The target was a DUF3859 domain-containing protein from Maritimibacter.

Target sequence: MLTRLAQTIARPVLTGGAFALLASVAVAQEGLTVRDPMVFIEAGIFCPREASGREEAPGTERGYIDLIDGELYADFHTNVVPGEIGLGFGIRFQLQEGLGARNVEIVTTHPPFGSPPVTVERYATTAYDDSPNASLFTFDYPYEVALGEWTIAVELDGEVVLSQTFTIIPPEDSIIHADMCDGPALMS

Starting minibinder: NSEEIIEELRKKLEKAVEEENQEEFQKVLEEYKYLKKNGLSEEELKKLRKKMAKILFGKPILQALQ

Backbone model:
Amino acid sequence: MLTRLAQTIARPVLTGGAFALLASVAVAQEGLTVRDPMVFIEAGIFCPREASGREEAPGTERGYIDLIDGELYADFHTNVVPGEIGLGFGIRFQLQEGLGARNVEIVTTHPPFGSPPVTVERYATTAYDDSPNASLFTFDYPYEVALGEWTIAVELDGEVVLSQTFTIIPPEDSIIHADMCDGPALMS
Amino acid sequence: NSEEIIEELRKKLEKAVEEENQEEFQKVLEEYKYLKKNGLSEEELKKLRKKMAKILFGKPILQALQ
């Protein structure tokens, strides 16, 4: 499931992750490409959140995306993701200061699934210069758990300005599991 | 004894994460995978995973999962 964070009000957020400070060429994040005017905040695994709504997205395999209110943060900082129902993975990003809000397209590339098979999914969202946005894929159904290499990318004016690879692995090969999301320590 | 095994693995993981030591993290991962197949019950695995979650949340893991 592709998820968009609906963030309409700038919050006083200190740049909390070291990753948020790396907005330039050739950053050390595994599988990341980012260029001006995009600012990469983080990539990782996201524990499940309740959706506040849904938006039509005909470029996705399901035809919709879920909307999540509030600011999302990655719960685990890795691009190696166990293929488990309930886990999401993705990116947090924004624009360089002074550019205002811009329309972007999220492009998720993955091994084939669905009927007919789909390998590329697209939906529109907004990038802001004063607050992060997030784009996630959440495994909701077993047929969506395609092992192997995935990419989540941001296109601005038809050009890729951010691309992050992820590797979806069998859960038995991971130290991270969905049941790690079930506890008070996860929310602090 | 399973309590000792769990505590030893927890300590190894904590050290590997604090030191950002990819080689030690990989050894912990392989030991964990072995215990899942051969050494611990589901209840014991749940205890271990709860302890590991506390160590892993909010930490840079990318270096350890090459």
């Amino acid at each position: 499931m592709l998820t968009r964070l609906a963030q309409t009000i700038a919050r006083p957020v200190l740049t909390g992750g070291a990753f948020a400070l790396l907005a330039s060429v050739a950053v050390a994040q595994e599988g990341l490409t980012v260029r001006d005017p995009m600012v990469f905040i983080e990539a990782g695994i996201f524990c499940p959140r309740e959706a506040s709504g849904r938006e039509e997205a005909p470029g996705t395999e399901r035809g919709y995306i879920d909307l999540i209110d509030g600011e999302l943060y990655a719960d685990f900082h890795t691009n190696v993701v166990p293929g488990e129902i309930g886990l999401g993975f993705g990116i947090r990003f924004q624009l360089q200061e002074g550019l205002g809000a811009r329309n972007v397209e999220i492009v998720t590339t993955h091994p084939p699934f669905g009927s007919p098979p789909v390998t590329v999914e697209r939906y529109a969202t907004t990038a802001y210069d004063d607050s992060p946005n997030a784009s996630l894929f959440t495994f909701d159904y077993p047929y969506e758990v395609a092992l192997g290499e995935w990419t989540i990318a941001v296109e601005l004016d038809g050009e890729v300005v951010l691309s992050q690879t992820f590797t979806i692995i069998p859960p038995e090969d991971s130290i991270i599991h969905a049941d790690m999301c079930d506890g008070p320590a996860l929310m602090s | 004894n399973s309590e000792e095994i769990i505590e030893e693995l927890r300590k190894k993981l904590e050290k590997a994460v604090e030191e950002e030591n990819q080689e030690e993290f990989q050894k912990v991962l392989e030991e964990y995978k072995y215990l899942k197949k051969n050494g611990l019950s589901e209840e014991e695995l749940k205890k271990l995973r709860k302890k590991m979650a506390k160590i892993l949340f909010g930490k840079p893991i990318l270096q350890a999962l090459q």

All structures and effects on binding described here were predicted by computer, not measured.

## Variant 1: L65T

The binder mutation L65T was expected to hurt binding severely. L65, in the binder's C-terminal tail, had rested against the target's V80, but with threonine there was no reliable placement of the binder. The smaller, more polar side chain probably made a poor partner for valine in this arrangement.

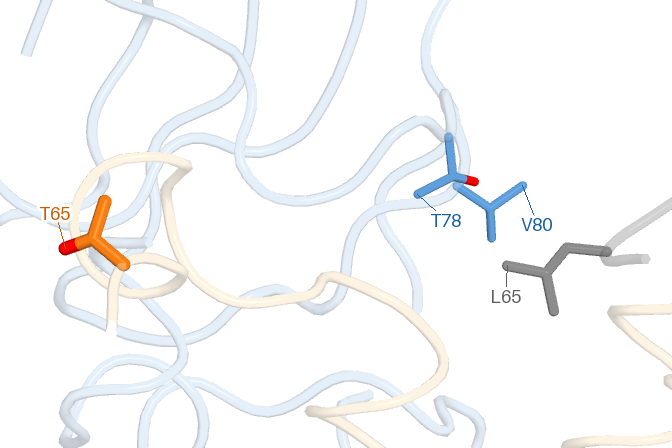
L65T overlaid on the earlier pose near target T78 and V80, with the old side chain gray, the new one orange and target residues blue. Only one of the repeated predictions is pictured each time, with dashes for its possible hydrogen bonds; the description keeps to bonds found in a majority of the models.

## Variant 2: Y32N

Y32N was also expected to do great harm. From the binder's second helix, Y32 had packed against target I175 and H177 while hydrogen-bonding to H177. The variant had no dependable bound structure. Asparagine can form hydrogen bonds, but it likely lacked the reach and broad surface of the tyrosine ring.

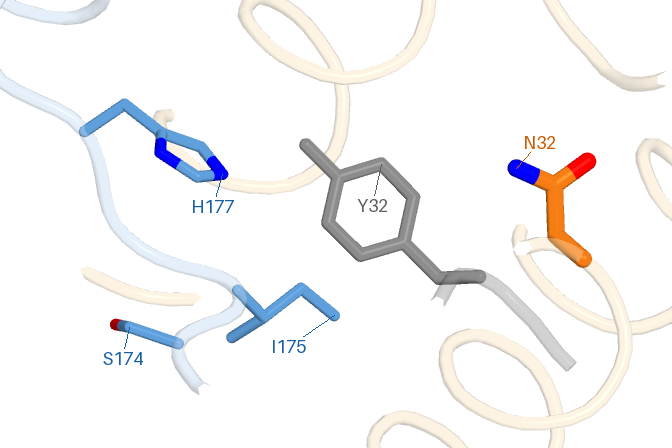
Y32N overlaid on the earlier pose, beside target S174, I175 and H177.

## Variant 3: K59Q

A large loss in binding was predicted for K59Q. The binder could no longer be docked with confidence, although this tail lysine had only grazed target H77. So faint a contact did not explain the result.

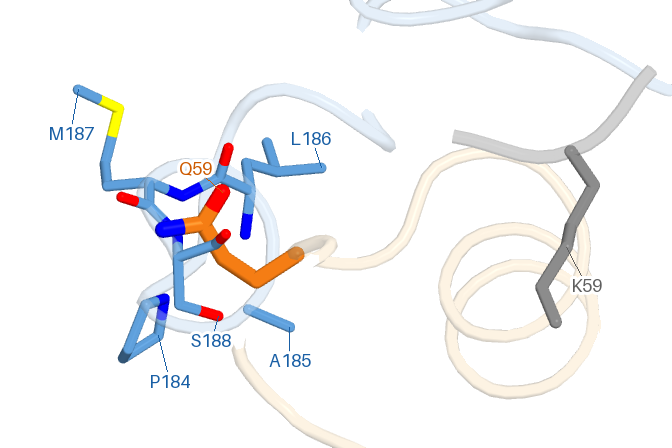
K59Q overlaid on the earlier pose, near target residues P184 to S188.

## Variant 4: K33H and G58S

Together, K33H and G58S were expected to hurt badly. K33, on the second helix, had formed a salt bridge with target D173, and G58, in the tail, had made a backbone hydrogen bond with target D75. No convincing complex emerged. Histidine is shorter than lysine and mostly uncharged, while serine allows fewer backbone shapes than glycine, so either could have been responsible.

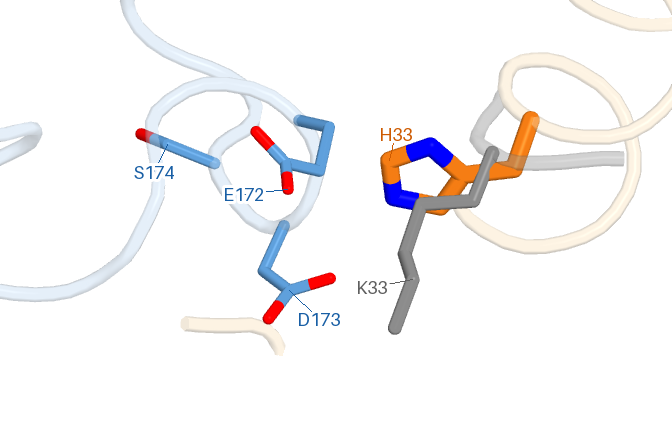
K33H with target E172, D173 and S174.

## Variant 5: F57Q

F57Q was expected to make little difference. Just past the binder's third helix, F57 had lain against target D75, F76, A185 and L186, whereas glutamine only brushed D75, F76 and L186. New contacts may have compensated: binder L56 reached target I176, and binder Q63 hydrogen-bonded to the backbone of target D173. The starting design remained the running best.

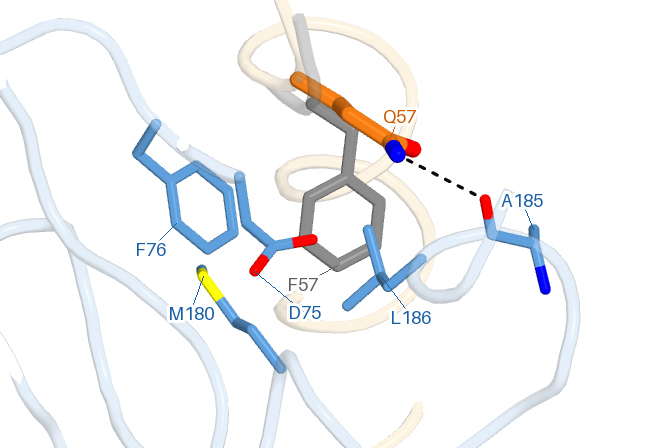
F57Q among target D75, F76, A185 and L186.

## Variant 6: L29G

L29G was expected to weaken binding sharply. This second-helix leucine had covered target S174 and I175, and without it the binder's position became uncertain. Glycine offers no side chain to bury against isoleucine and tends to destabilize helices, both plausible causes.

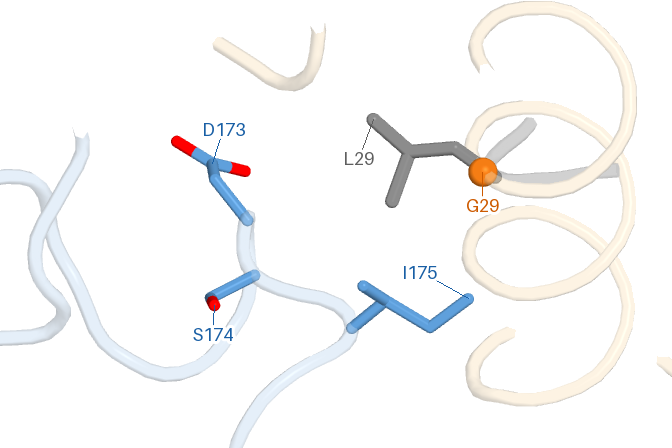
L29G facing target D173, S174 and I175.

## Variant 7: K33H and L56W

Pairing K33H with L56W was predicted to hurt greatly, and no trustworthy complex was obtained. Binder L56, on the third helix, had fitted against target F76 and I175, where tryptophan may have been too bulky. However, the lysine that paired with target D173 was also gone, so neither mutation could be singled out.

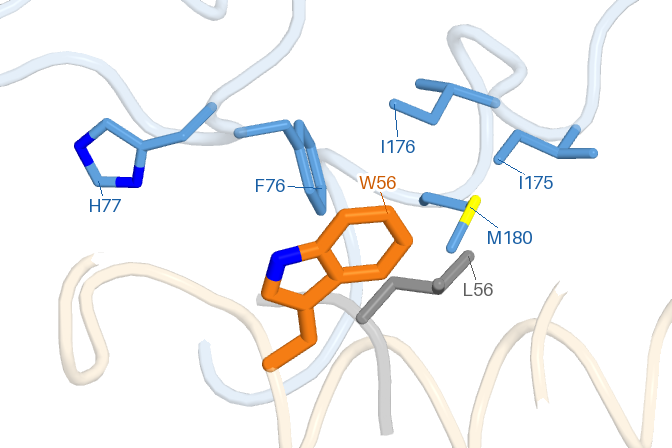
L56W with target F76, I175, I176 and M180.

## Variant 8: K33R and K59A

K33R with K59A was expected to hurt. Arginine kept the positive charge but traded the salt bridge with target D173 for a hydrogen bond to its backbone. A59, like the lysine before it, hardly met target H77. Elsewhere, binder K54 gained contact with target M187, while binder I61 lost target T78. The missing salt bridge was a possible cause, though it was not tested separately.

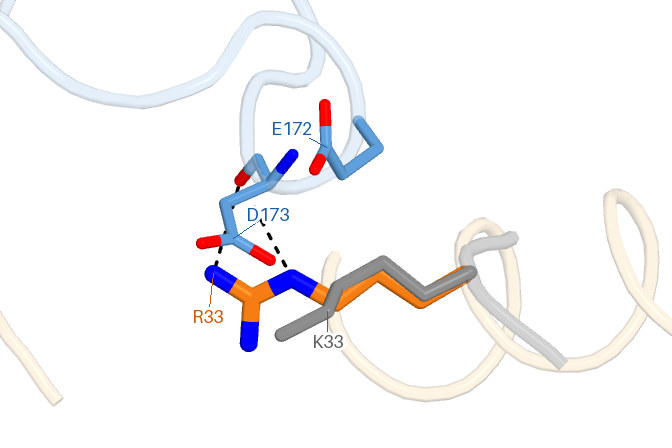
K33R beside target E172 and D173.

## Variant 9: K36R

K36R was expected to help. On the second helix, K36 had leaned on target E172 and hydrogen-bonded to its backbone. Arginine preserved both interactions and also bonded to the backbone of target P171, probably because its broad guanidinium group can serve neighboring carbonyls at once. Binder Q63 also gained a hydrogen bond to the backbone of target D173. This variant became the running best, and R36 was carried forward.

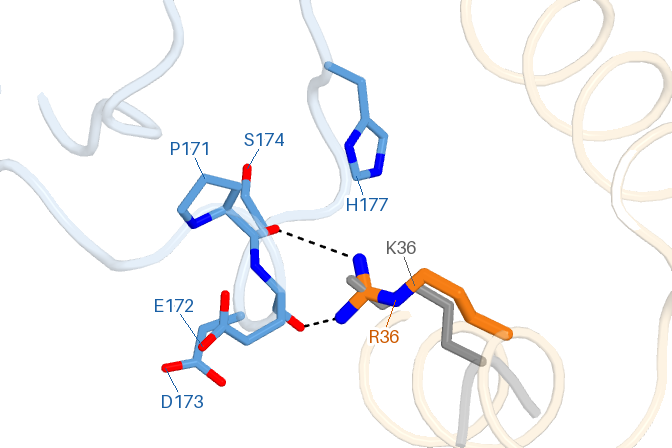
K36R alongside target P171, E172 and D173.

## Variant 10: K59L and I61F

The tail mutations K59L and I61F were expected to help a great deal, although neither new side chain gripped the target. L59 still only skimmed target H77. I61 had packed against target H77, T78 and I176 and shared a backbone hydrogen bond with H77, yet F61 made no consistent contact.

Instead, the pose shifted. Binder L62 settled on target F76 and T78, and binder Q63 took over the backbone bond to H77, releasing target D173. Binder L65 left target V80 and T167. The benefit probably came from this new alignment of the tail, but could not be assigned to either mutation alone. Both joined R36 in the running best.

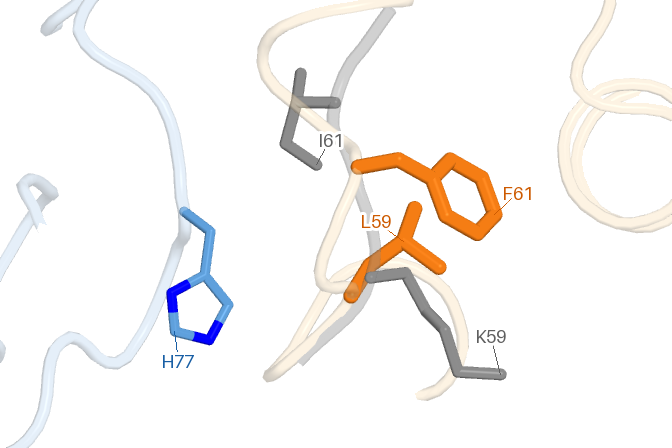
I61F and K59L near target H77, with the old binder overlaid on the new pose.

## Variant 11: M52L

Predicted binding was essentially unchanged by M52L. From the third helix, M52 had spanned target I175 and M180. Leucine held only I175, and binder F25 lost its own contact with that residue. Another hydrophobic side chain seemed adequate here despite the reduced packing, but the mutation was not kept.

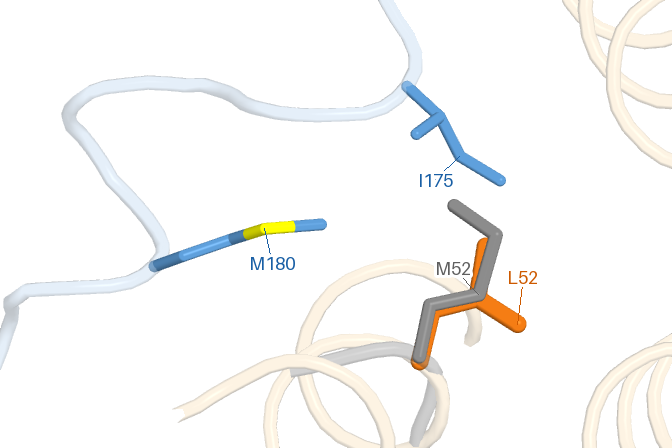
M52L with target I175 and M180.

## Variant 12: Q22V and L62F

Q22V combined with L62F was expected to hurt. Position 22, on the second helix, had no lasting contact with the target before or after. In the tail, F62 retained leucine's contacts with target F76 and T78 and added H77, I175 and I176. The wider footprint did not account for the loss, and an indirect effect of Q22V remained possible.

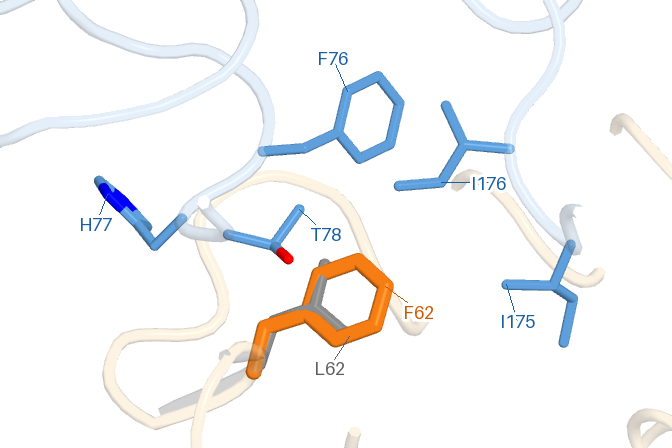
L62F against target F76, H77, T78, I175 and I176.

## Variant 13: K33H and Q66S

K33H and Q66S were expected to cost much of the binding. H33 touched target D173 and S174 and bonded to the D173 backbone, but made no salt bridge. At the binder's C-terminus, Q66 had hydrogen-bonded to target T78 and packed on V80, whereas the shorter serine scarcely reached T78. Binder F57 also lost target F76, while the backbone of binder L59 gained a bond to target H77. The weakened contacts at either mutated site could have contributed.

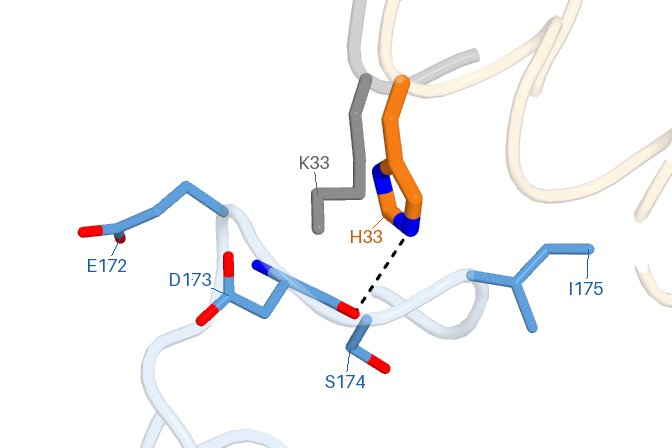
K33H near target E172, D173, S174 and I175.

## Variant 14: L29V and A53I

A steep drop in binding was predicted for L29V with A53I, which left the binder without a credible placement. Valine may have been too short to replace L29 against target S174 and I175. Isoleucine may have crowded target M180, which the small A53 had met from the third helix. Both new residues are also branched near the backbone, which suits helices less well, and their effects could not be separated.

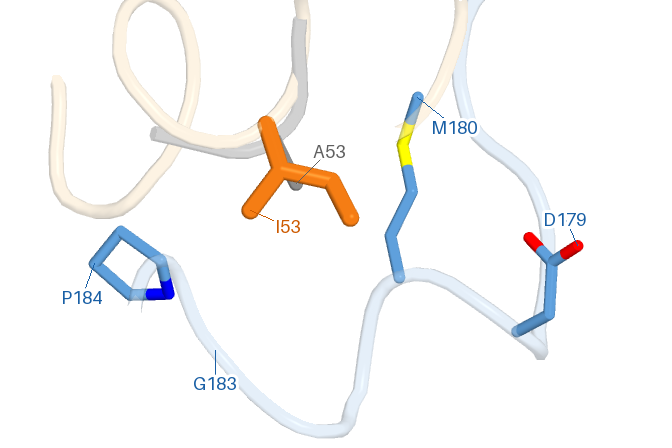
A53I near target D179, M180, G183 and P184.

## Variant 15: L62F

On its own, L62F was still expected to hurt, so Q22V was not needed to explain the earlier loss. The ring reached target H77 and I176 in addition to leucine's partners, F76 and T78. These contacts gave no clear reason for the decline, though the larger, stiffer side chain may have fitted less comfortably.

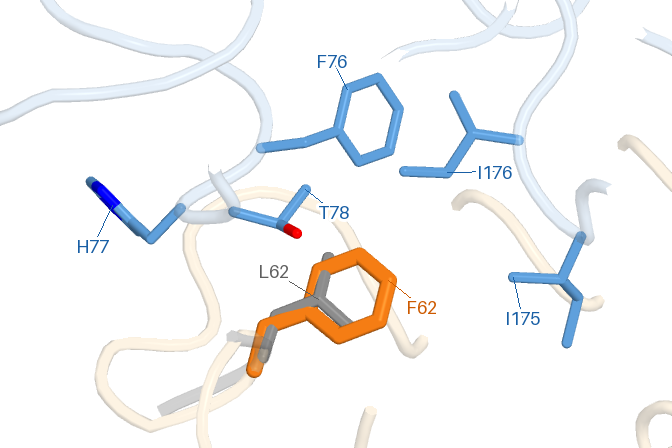
L62F with target F76, H77, T78 and I176.

## Variant 16: R49E

R49E was expected to be very damaging. R49, on the third helix, had packed against target H177, D179 and M180 and formed a salt bridge with D179. With glutamate, no reliable complex was found. Reversing the charge likely turned attraction to the aspartate into repulsion.

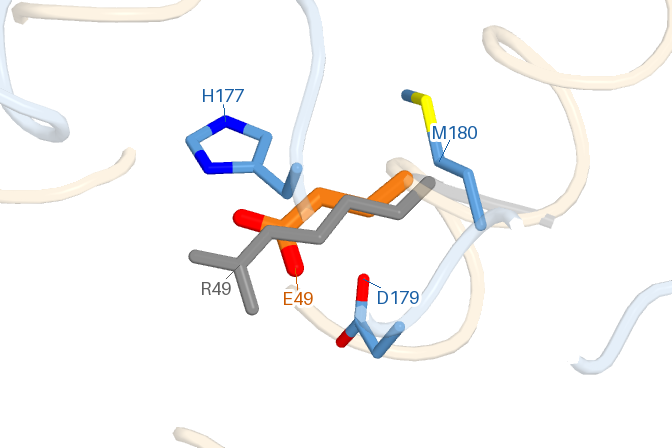
R49E overlaid on the earlier pose, facing target H177, D179 and M180.

## Variant 17: F57M and Q63M

F57M and Q63M together were expected to help. M57 maintained contact with target D75 and F76 and added L186. M63 gave up glutamine's hydrogen bond to target Q29 but packed against Q29 and H77 as well as T78 and N79, and its backbone bond to H77 survived. Flexible, nonpolar methionines may have molded well to these surfaces, although neither was tested alone. Both were kept.

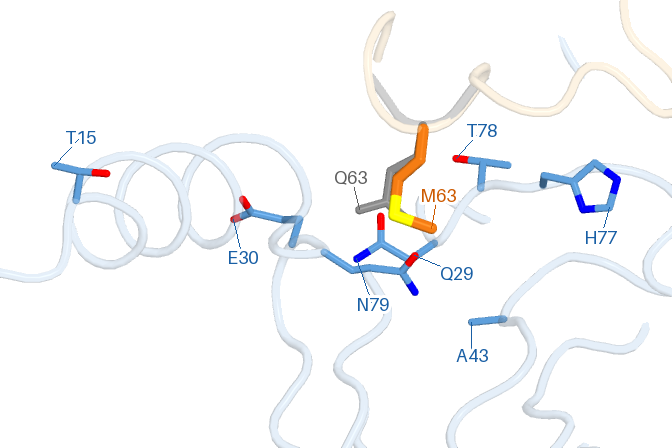
Q63M among target Q29, H77, T78 and N79.

## What the predictions favored

The best design overall carried K36R, F57M, K59L, I61F and Q63M. It was predicted, with a confidently modelled interface, to bind far better than the starting design.

Final minibinder: NSEEIIEELRKKLEKAVEEENQEEFQKVLEEYKYLRKNGLSEEELKKLRKKMAKILMGLPFLMALQ

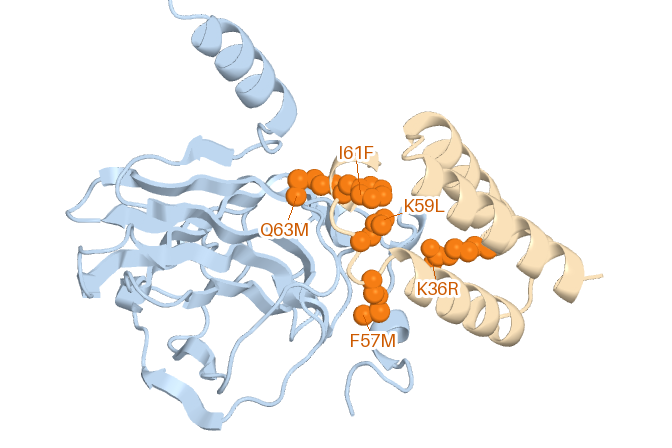
The final complex, with the target pale blue, the binder pale orange and the side chains that differ from the start as orange spheres.

The predictions favored a hydrophobic pocket for target I175, built from binder L13, F25, L29, Y32, M52 and L56, with leucine also tolerated at 52. Around it, they favored tyrosine at binder position 32 for target H177, lysine at 33 for target D173, arginine at 36 for the backbone near target P171, and arginine at 49 for target D179.

The preferred binder tail ran along target D75 to V80, held by backbone bonds from G58 and M63, packing from M57, L62 and M63, and the long polar side chain of Q66. L59 and F61 were favored as a pair, apparently for positioning it.

Changes to avoid, by these predictions, were shrinking binder L29 or Y32, reversing the charge at 49, placing glutamine at 59 or phenylalanine at 62, and, in the original tail, threonine at 65. Replacing K33 or enlarging A53 or L56 also looked risky, though these were tested only alongside other mutations.